The surface covered by this nanobody, on an AMIN-like domain-containing protein from Actinomycetaceae, is a patchwork of strands and loops. It is rich in acidic side chains, with small polar residues, glycines and a few hydrophobic groups among them.

Target sequence: MNHKARVSVALTTTLAVLALGGCGQSITDPDASGPATTEVETYVPTPYVDTPAETEAPNEEAQWISGPSEQAEGTSRTSLLAHDFRVGVHEDYYRVVVEFVGQGDPGWTVGWTDKSVEVGRGDALPIPQGNVLDVMIHGATWPAVPGAAEYYYNGPADKRLDDSVLAWFDGSFESDTHLAISSDKEREYRVFTLENPKRLVIDLRK

Starting nanobody: QVQLVESGGGLVQAEGSLRLSCLVSGDISGPYYMGWYRQAPGKQREFVARIYRFGATQYADSVRGRFTISKDNSKKTLYLQMGSLQPEDTAVYYCRLLLDGDYWGQGTQVTVSS

Computed backbone of the complex, before any changes:
């Protein structure tokens, strides 16, 4: 069950359909500035090192919210790869971190849902449903170019924070990356980015 | 099965306006985003505009200030209002959405004459 969330089959199927309609592969990048291959081939990712990212506070006070959170990806060409997926339990909150390699600033669409599904396939995620913080990261792509797959997250999909909260890394489809945070109840949360390395942080208030 | 049907394309003179529509067979409050892409003859398909599930928008630099993306959930329709059209805007325009997967329309031709 663990690797059903890896959407490699769906990417192949989608590209084949678009390729039959012409060079669909060359158009899978939603960024109008051109094919992502040019940007990905030229960047040098920051090597992963064990960092204290799990304890780092936001640079500005991020407010705790209950409603949706949404941000467009940056105006420069964004071509990020999800490199690492980490979780931590703090005194007053749970923390989920996605660390990236690549260029640009991620966007996101985040909100509570009663049912979260696999991106690409649409089957229900194998997580407790009912209260899921659904996280779609914009500008974080499937590693389609040669050499990119080495930098893409290859660890466990599930990371349990405690009896109440489970984080699930679903995977990437085209230029978006999906994860879900299953909880025993809806919680206030905050979403923010950190730099050096680029990370998306989602905190759920205990 | 989500289906997307574009309409509103046509022939227009430079500096004119058009509004494209994309009718969706399903609910349009669910997709993470919906957007417009275009492909001119001999060129790769390029991003034009997108609107995210909760209302954030993004535009290509070449259309910012001239085009406006919007949606009407009750009509299940995505719109692209195109103003100050130039011959360089000539292309087939495609509607796209991201839901449980990626969905594309068949396209509508926009031709801007000088």
């Amino acid at each position: 069950m663990n690797h059903k969330a890896r959407v490699s089959v769906a990417l192949t199927t989608t590209l084949a359909v678009l390729a039959l309609g012409g060079c669909g592969q060359s158009i899978t990048d939603p960024d109008a500035s051109g094919p992502a291959t040019t940007e990905v081939e030229t960047y040098v990712p920051t090597p992963y090192v064990d960092t204290p990212a799990e304890t780092e506070a936001p640079n500005e006070e991020a407010q705790w919210i209950s409603g949706p959170s949404e941000q467009a990806e940056g105006t420069s060409r964004t071509s990020l790869l999800a490199h690492d997926f980490r979780v931590g339990v703090h005194e007053d909150y749970y923390r989920v971190v996605v660390e990236f390699v690549g260029q640009g600033d991620p966007g996101w669409t985040v909100g509570w849902t009663d049912k979260s599904v696999e991106v690409g396939r649409g089957d229900a995620l194998p997580i407790p449903q009912g209260n899921v913080l659904d996280v779609m990261i914009h500008g974080a792509t499937w590693p389609a170019v040669p050499g990119a797959a080495e930098y893409y997250y290859n660890g466990p999909a599930d990371k349990r924070l405690d009896d109440s909260v489970l984080a699930w890394f679903d995977g990437s489809f085209e230029s978006d990356t999906h994860l879900a945070i299953s909880s025993d109840k809806e919680r206030e949360y905050r979403v923010f980015t950190l730099e050096n390395p680029k990370r998306l942080v989602i905190d759920l208030r205990k | 099965q989500v289906q997307l049907v574009e309409s509103g394309g046509g022939l227009v003179q430079a500096e004119g306006s058009l509004r494209l529509s994309c009718l969706v067979s399903g609910d349009i409050s669910g997709p993470y985003y919906m957007g417009w892409y275009r492909q001119a003859p001999g060129k790769q398909r390029e991003f034009v505009a997108r609107i995210y599930r909760f209302g954030a928008t993004q535009y290509a630099d070449s259309v910012r200030g001239r085009f406006t993306i919007s949606k009407d959930n009750s009509k299940k329709t995505l719109y692209l209002q195109m103003g100050s059209l130039q011959p360089e805007d000539t292309a087939v325009y495609y509607c796209r959405l991201l839901l449980d997967g990626d969905y594309w329309g068949q396209g509508t031709q926009v031709t801007v004459s000088s």

Every structure here is a model, and every verdict on binding comes from computation rather than experiment. Residues are numbered sequentially along each chain, not by an antibody scheme.

At the outset, the binder's CDR2 lies along target residues Glu70 to Gly74, its CDR1 reaches Thr109, Asp134, Met136, His138 and Asp176, and its CDR3 meets Gly120, Gly122 and Phe173. Each variant is compared with the reference, the best design so far.

Changing tyrosine 32 to leucine and phenylalanine 54 to leucine is predicted to weaken binding greatly. In the reference, Tyr32 rests on the target's Thr109, Asp134 and Met136 and hydrogen-bonds to Asp134, while Phe54 covers the target's Pro68, Glu70 and Thr109. The variant finds no reliable placement. Leucine offers neither a flat ring nor a hydroxyl, so either swap could be responsible.

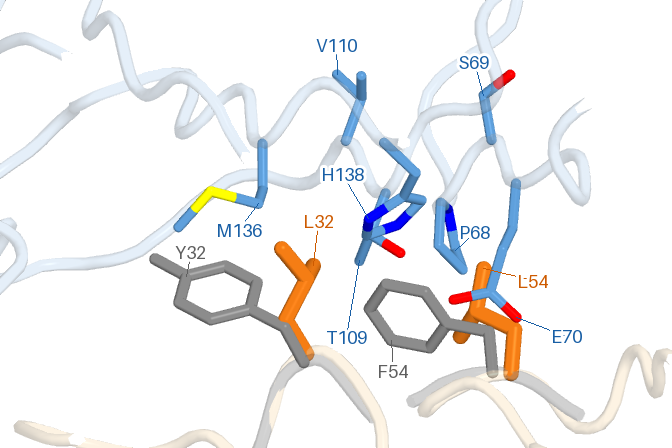
Leucines 32 and 54 overlaid on the reference pose near target Pro68, Glu70, Thr109 and Met136, with old side chains gray, new ones orange and target residues blue. Dashes in these pictures mark polar contacts in a single prediction; the text counts only contacts that most of the models share.

With leucine 98 to isoleucine and aspartate 102 to serine, both in CDR3, the design ranks better. Leu98 lies against the target's Phe173 and Asp176, whereas Ile98 only grazes Asp176 in a shifted pose. Ser102 keeps the aspartate's contact with Phe173 without holding a negative charge beside the target's Glu174. Relief of that repulsion is a plausible cause, though the swaps are not separated. Both pass into the new reference.

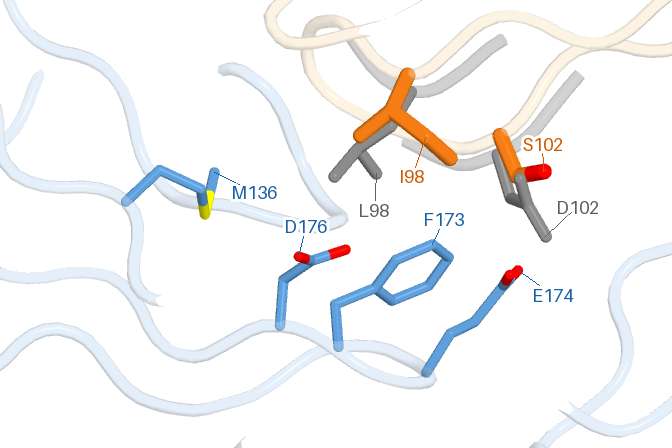
Isoleucine 98 and serine 102 with target Phe173, Glu174 and Asp176.

Proline 31 to asparagine, in CDR1, is predicted to bind better. The proline has no stable contact, and the asparagine merely brushes the target's Thr109, Asp134 and Met136. The binder repositions, however: its Tyr32 lets go of Thr109 and Asp134, its Tyr52 gains a hydrogen bond to the target's Glu73, and its Phe47 and Ala56 settle on the target's Ser76 and Ala72, respectively. Freeing the backbone from proline's ring may permit this reseating. Asn31 is carried forward.

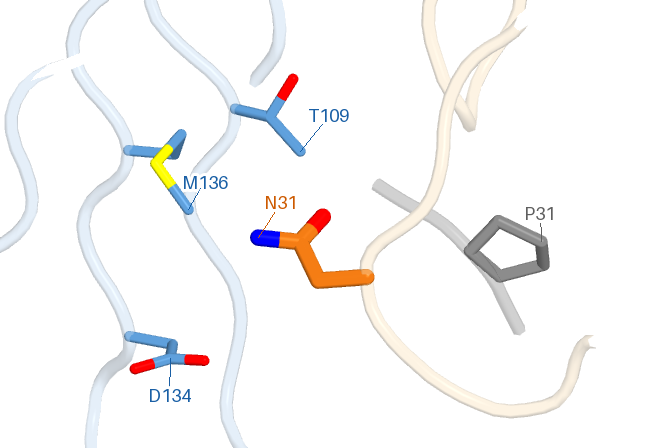
Asparagine 31 in place of proline, near target Thr109, Asp134 and Met136.

The variant with tyrosine 52 to lysine and tyrosine 59 to glutamine ranks far worse. Tyr52 normally lies against the target's Glu70, Ala72 and His138 and bonds to Glu73, while Tyr59 makes a backbone hydrogen bond to the target's Ser76. No dependable pose survives. Lysine might seem suited to the glutamates, but a flexible chain probably cannot replace the ring's packing. A contribution from Gln59 remains possible.

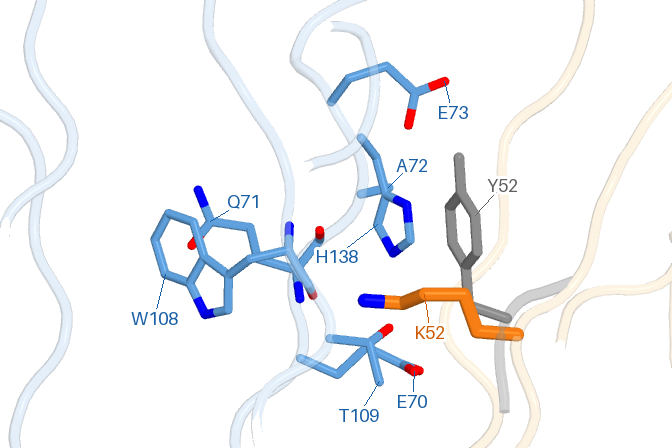
Lysine 52 overlaid on the reference pose among target Glu70, Ala72, Glu73 and His138.

Aspartate 100 to serine is predicted to weaken binding. The main-chain hydrogen bond from this CDR3 position to the target's Gly120 persists, but the shorter serine no longer packs on Gly122. The binder's Tyr33 gains contact with the target's His138, while CDR2 loses contacts with the target's Ala72, Thr75 and Ser76. Removing an acid is thus no automatic gain, and reach may matter here. Asp100 stays.

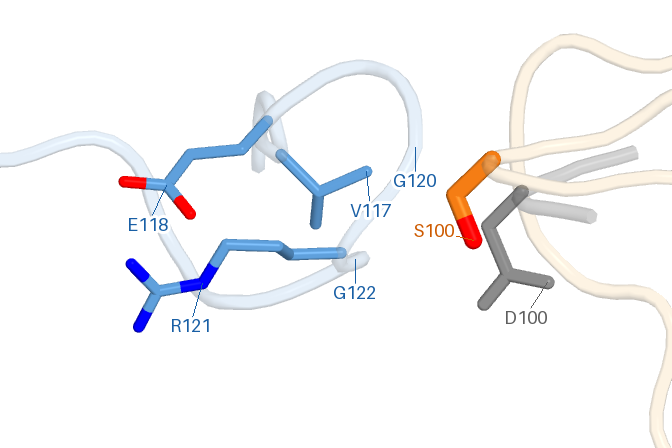
Serine 100 in place of aspartate, beside target Val117, Gly120 and Gly122.

Swapping tyrosine 52 to serine and arginine 53 to lysine gives a much worse ranking, with no credible pose. Arg53 bonds to the target's Glu70 through backbone, an interaction lysine could in principle keep along with the charge. Serine retains a hydroxyl but cannot span the target's Glu70, Glu73 and His138 as Tyr52 does. Suspicion again falls on the missing ring, although neither swap is isolated.

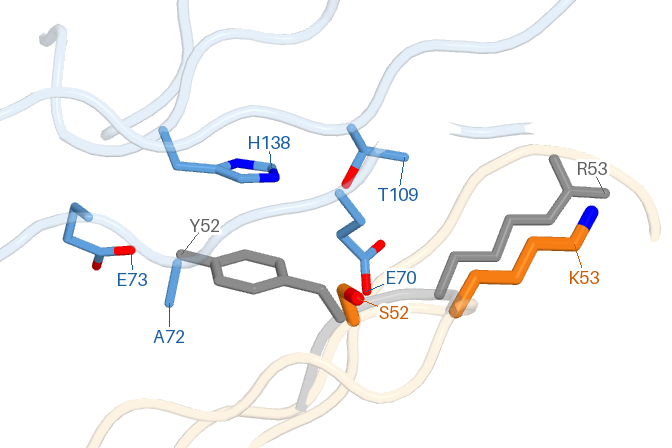
Serine 52 and lysine 53 overlaid on the reference pose near target Glu70, Glu73 and His138.

Phenylalanine 54 to tyrosine with aspartate 100 to asparagine ranks about the same. Tyr54 keeps the packing on the target's Pro68, Glu70 and Thr109, and the backbone bond to Glu70. Asn100 still meets the target's Gly120 and Gly122, though the binder's Tyr59 loses its bond to Ser76. Preserving shape seems sufficient at both positions. The reference is unchanged.

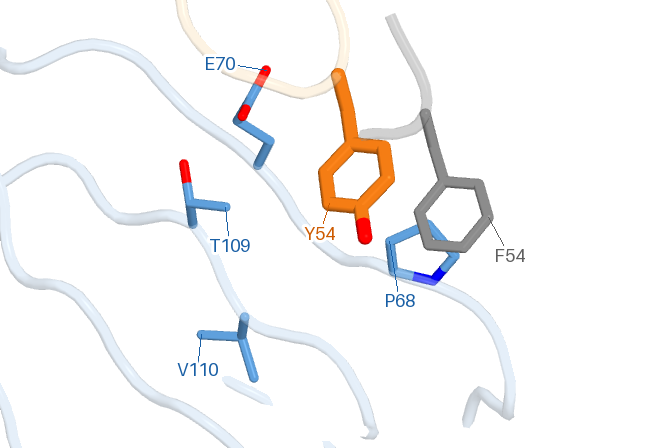
Tyrosine 54 in place of phenylalanine, against target Pro68, Glu70 and Thr109.

Returning asparagine 31 to proline while changing glutamine 58 to arginine is predicted to bind far worse. In the reference, Gln58 bonds to the backbone of the target's Glu73 and lies along Glu73, Thr75 and Ser76. The variant cannot be placed with confidence. Undoing the earlier gain probably costs something, but previous designs docked with Pro31, which suggests that the long, charged arginine also fits poorly.

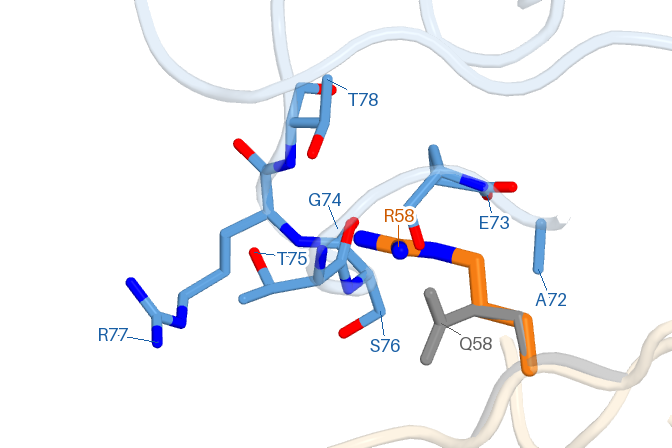
Arginine 58 overlaid on the reference pose beside target Glu73, Thr75, Ser76 and Arg77.

Glycine 55 to asparagine plus isoleucine 98 to alanine ranks much worse. Asn55 keeps the backbone bond to the target's Glu70, while Ala98 gives up isoleucine's faint touch on the target's Phe173. The pose moves: binder Tyr32 and Arg53 gain packing on target Met136 and Thr109, respectively, but CDR2 loses its Tyr52 bond to Glu73 and contacts with Ala72 and Thr75. The loop may need glycine's flexibility, or CDR3 may need isoleucine's bulk.

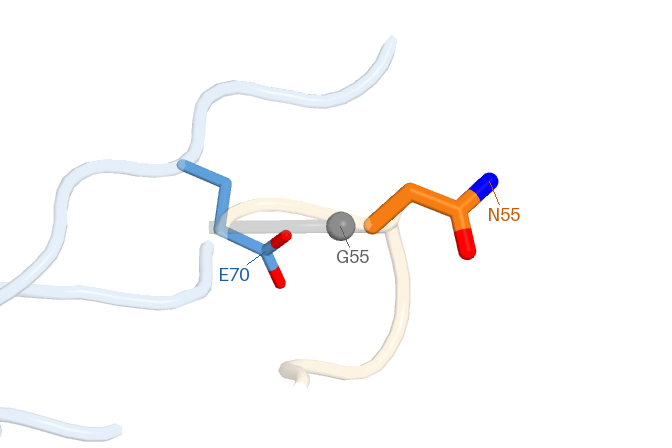
Asparagine 55 in place of glycine, next to target Glu70.

Combining glutamine 58 to phenylalanine with glycine 101 to serine is predicted to weaken binding sharply. The ring contacts the target's Ala72, Glu73, Thr75 and Ser76 but cannot make glutamine's hydrogen bond. Ser101, like the glycine, only skims the target's Phe173. In the shifted pose, binder Asp61 gains a bond to target Ser76, while binder Phe47, Ala56 and Tyr59 lose contacts. The ring may crowd its neighbors, though serine could also disturb CDR3.

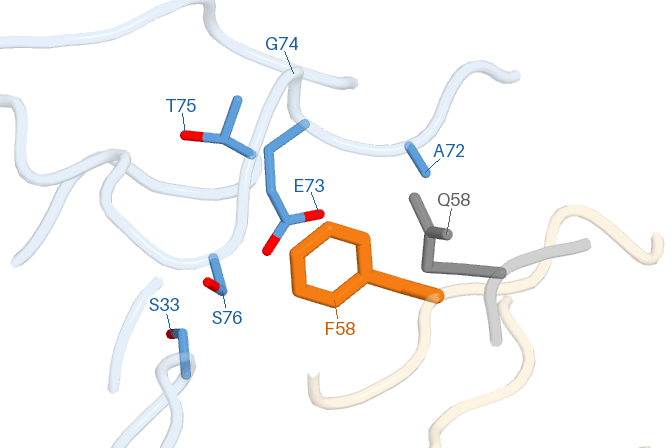
Phenylalanine 58 in place of glutamine, along target Ala72, Glu73, Thr75 and Ser76.

Asparagine 31 to valine together with alanine 56 to tryptophan ranks far worse and yields no trustworthy pose. Asn31 has only glancing contacts, whereas Ala56 nestles against the target's Glu70, Gln71 and Ala72, with a backbone bond to Glu70. Crowding by tryptophan is a likely explanation, but this pair cannot establish it.

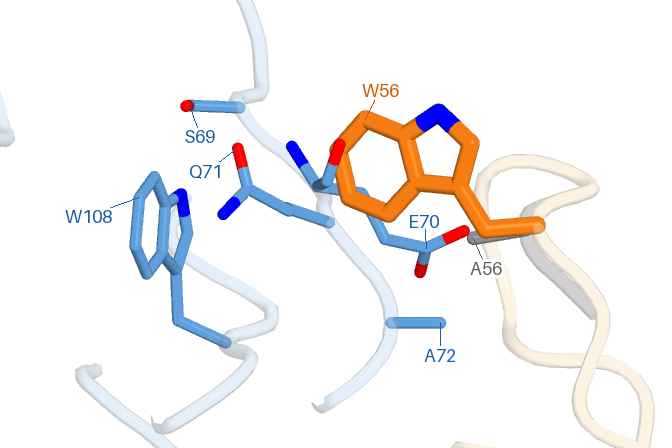
Tryptophan 56 overlaid on the reference pose at target Glu70, Gln71 and Ala72.

A variant carrying phenylalanine 54 to aspartate and arginine 96 to lysine is predicted to bind much worse, and its placement is unresolved. Aspartate removes the ring that covers the target's Pro68 and Thr109 and would bring negative charge toward Glu70. Lysine keeps the charge of Arg96 but may not reproduce its salt bridge with the target's Glu174. Either could be costly.

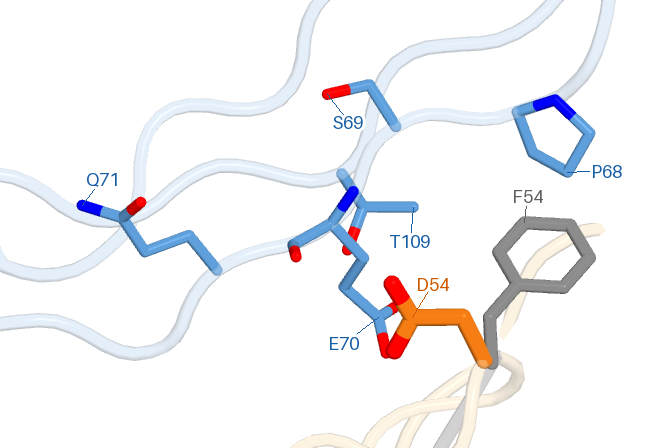
Aspartate 54 overlaid on the reference pose near target Pro68, Glu70 and Thr109.

Alanine 56 to tryptophan on its own ranks far worse. Again no reliable pose emerges, so this swap suffices without Val31. The snug fit of alanine against the target's Glu70, Gln71 and Ala72 apparently leaves no room for an indole ring.

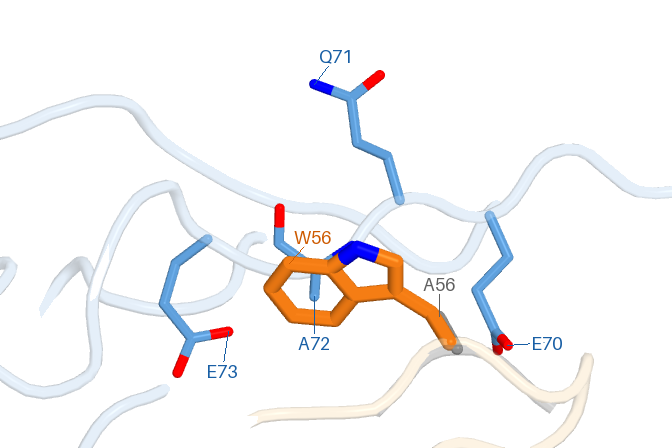
Tryptophan 56 overlaid on the reference pose beside target Glu70 through Glu73.

Glutamine 58 to leucine with aspartate 100 to tyrosine is predicted to strengthen binding. Leu58 gives up the hydrogen bond but still packs along the target's Glu73, Thr75 and Ser76. Tyr100 keeps the contacts with the target's Gly120 and Gly122 and extends to Val117. The pose shifts and binder Tyr59 loses its bond to Ser76. Better nonpolar packing at either site could explain the gain, and both swaps enter the reference.

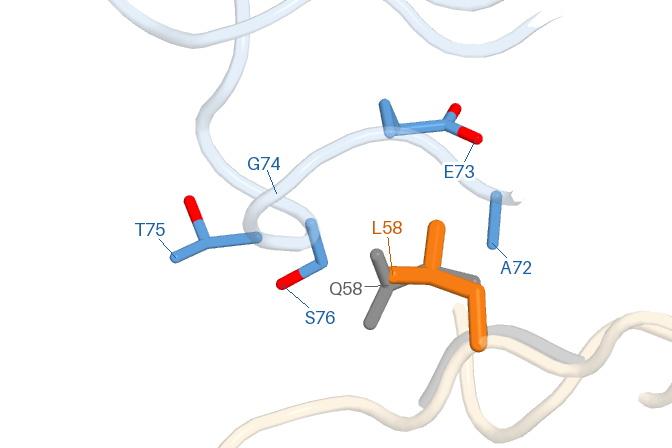
Leucine 58 in place of glutamine, along target Glu73, Thr75 and Ser76.

Phenylalanine 54 to tyrosine with tyrosine 100 to asparagine leaves predicted binding essentially unchanged. Tyr54 again matches phenylalanine's contacts, and in a shifted pose Asn100 holds the target's Gly120 and Gly122 but not Val117. That extra contact thus appears dispensable, hinting that Leu58 matters in the preceding gain. The reference stands.

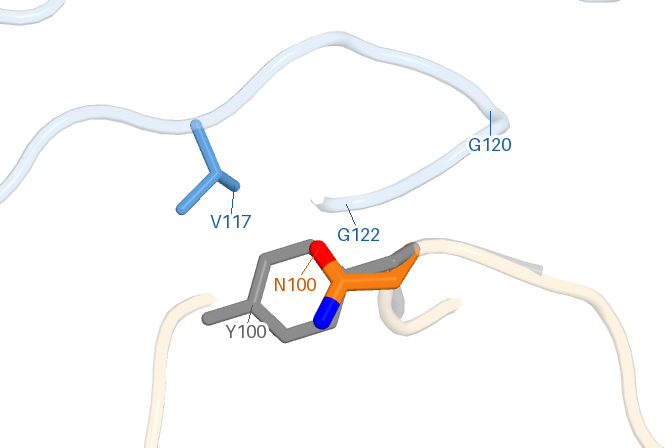
Asparagine 100 with the previous tyrosine overlaid on the new pose, near target Val117, Gly120 and Gly122.

The best design overall carries Asn31, Leu58, Ile98, Tyr100 and Ser102. It ranks far better than the start, and its interface is modelled with confidence.

Final nanobody: QVQLVESGGGLVQAEGSLRLSCLVSGDISGNYYMGWYRQAPGKQREFVARIYRFGATLYADSVRGRFTISKDNSKKTLYLQMGSLQPEDTAVYYCRLILYGSYWGQGTQVTVSS

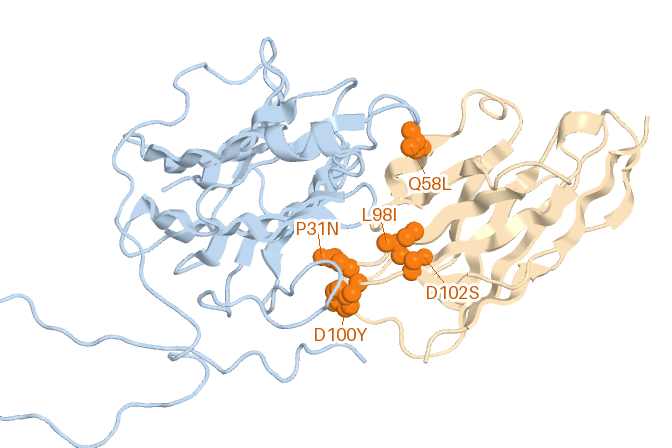
The final complex, target pale blue and binder pale orange, with side chains that differ from the start as orange spheres.

The predictions favor a binder whose residues 53 to 56 make backbone bonds to the target's Glu70, with tyrosine at 52, phenylalanine or tyrosine at 54, and small residues at 55 and 56. Around this core, binder Arg50, Arg96 and Asp61 pair with target Glu73, Glu174 and Arg77, respectively, and binder Tyr33 bonds to target Asp176. Also favored on the binder are asparagine over proline at 31, a medium-sized neutral side chain at 58, enough reach at 100 to meet the target's Gly122, and probably no acid at 102. The clearest thing to avoid is great bulk at 56. Paired swaps also warn, less conclusively, against losing the rings at 52 and 54 or placing arginine or phenylalanine at 58.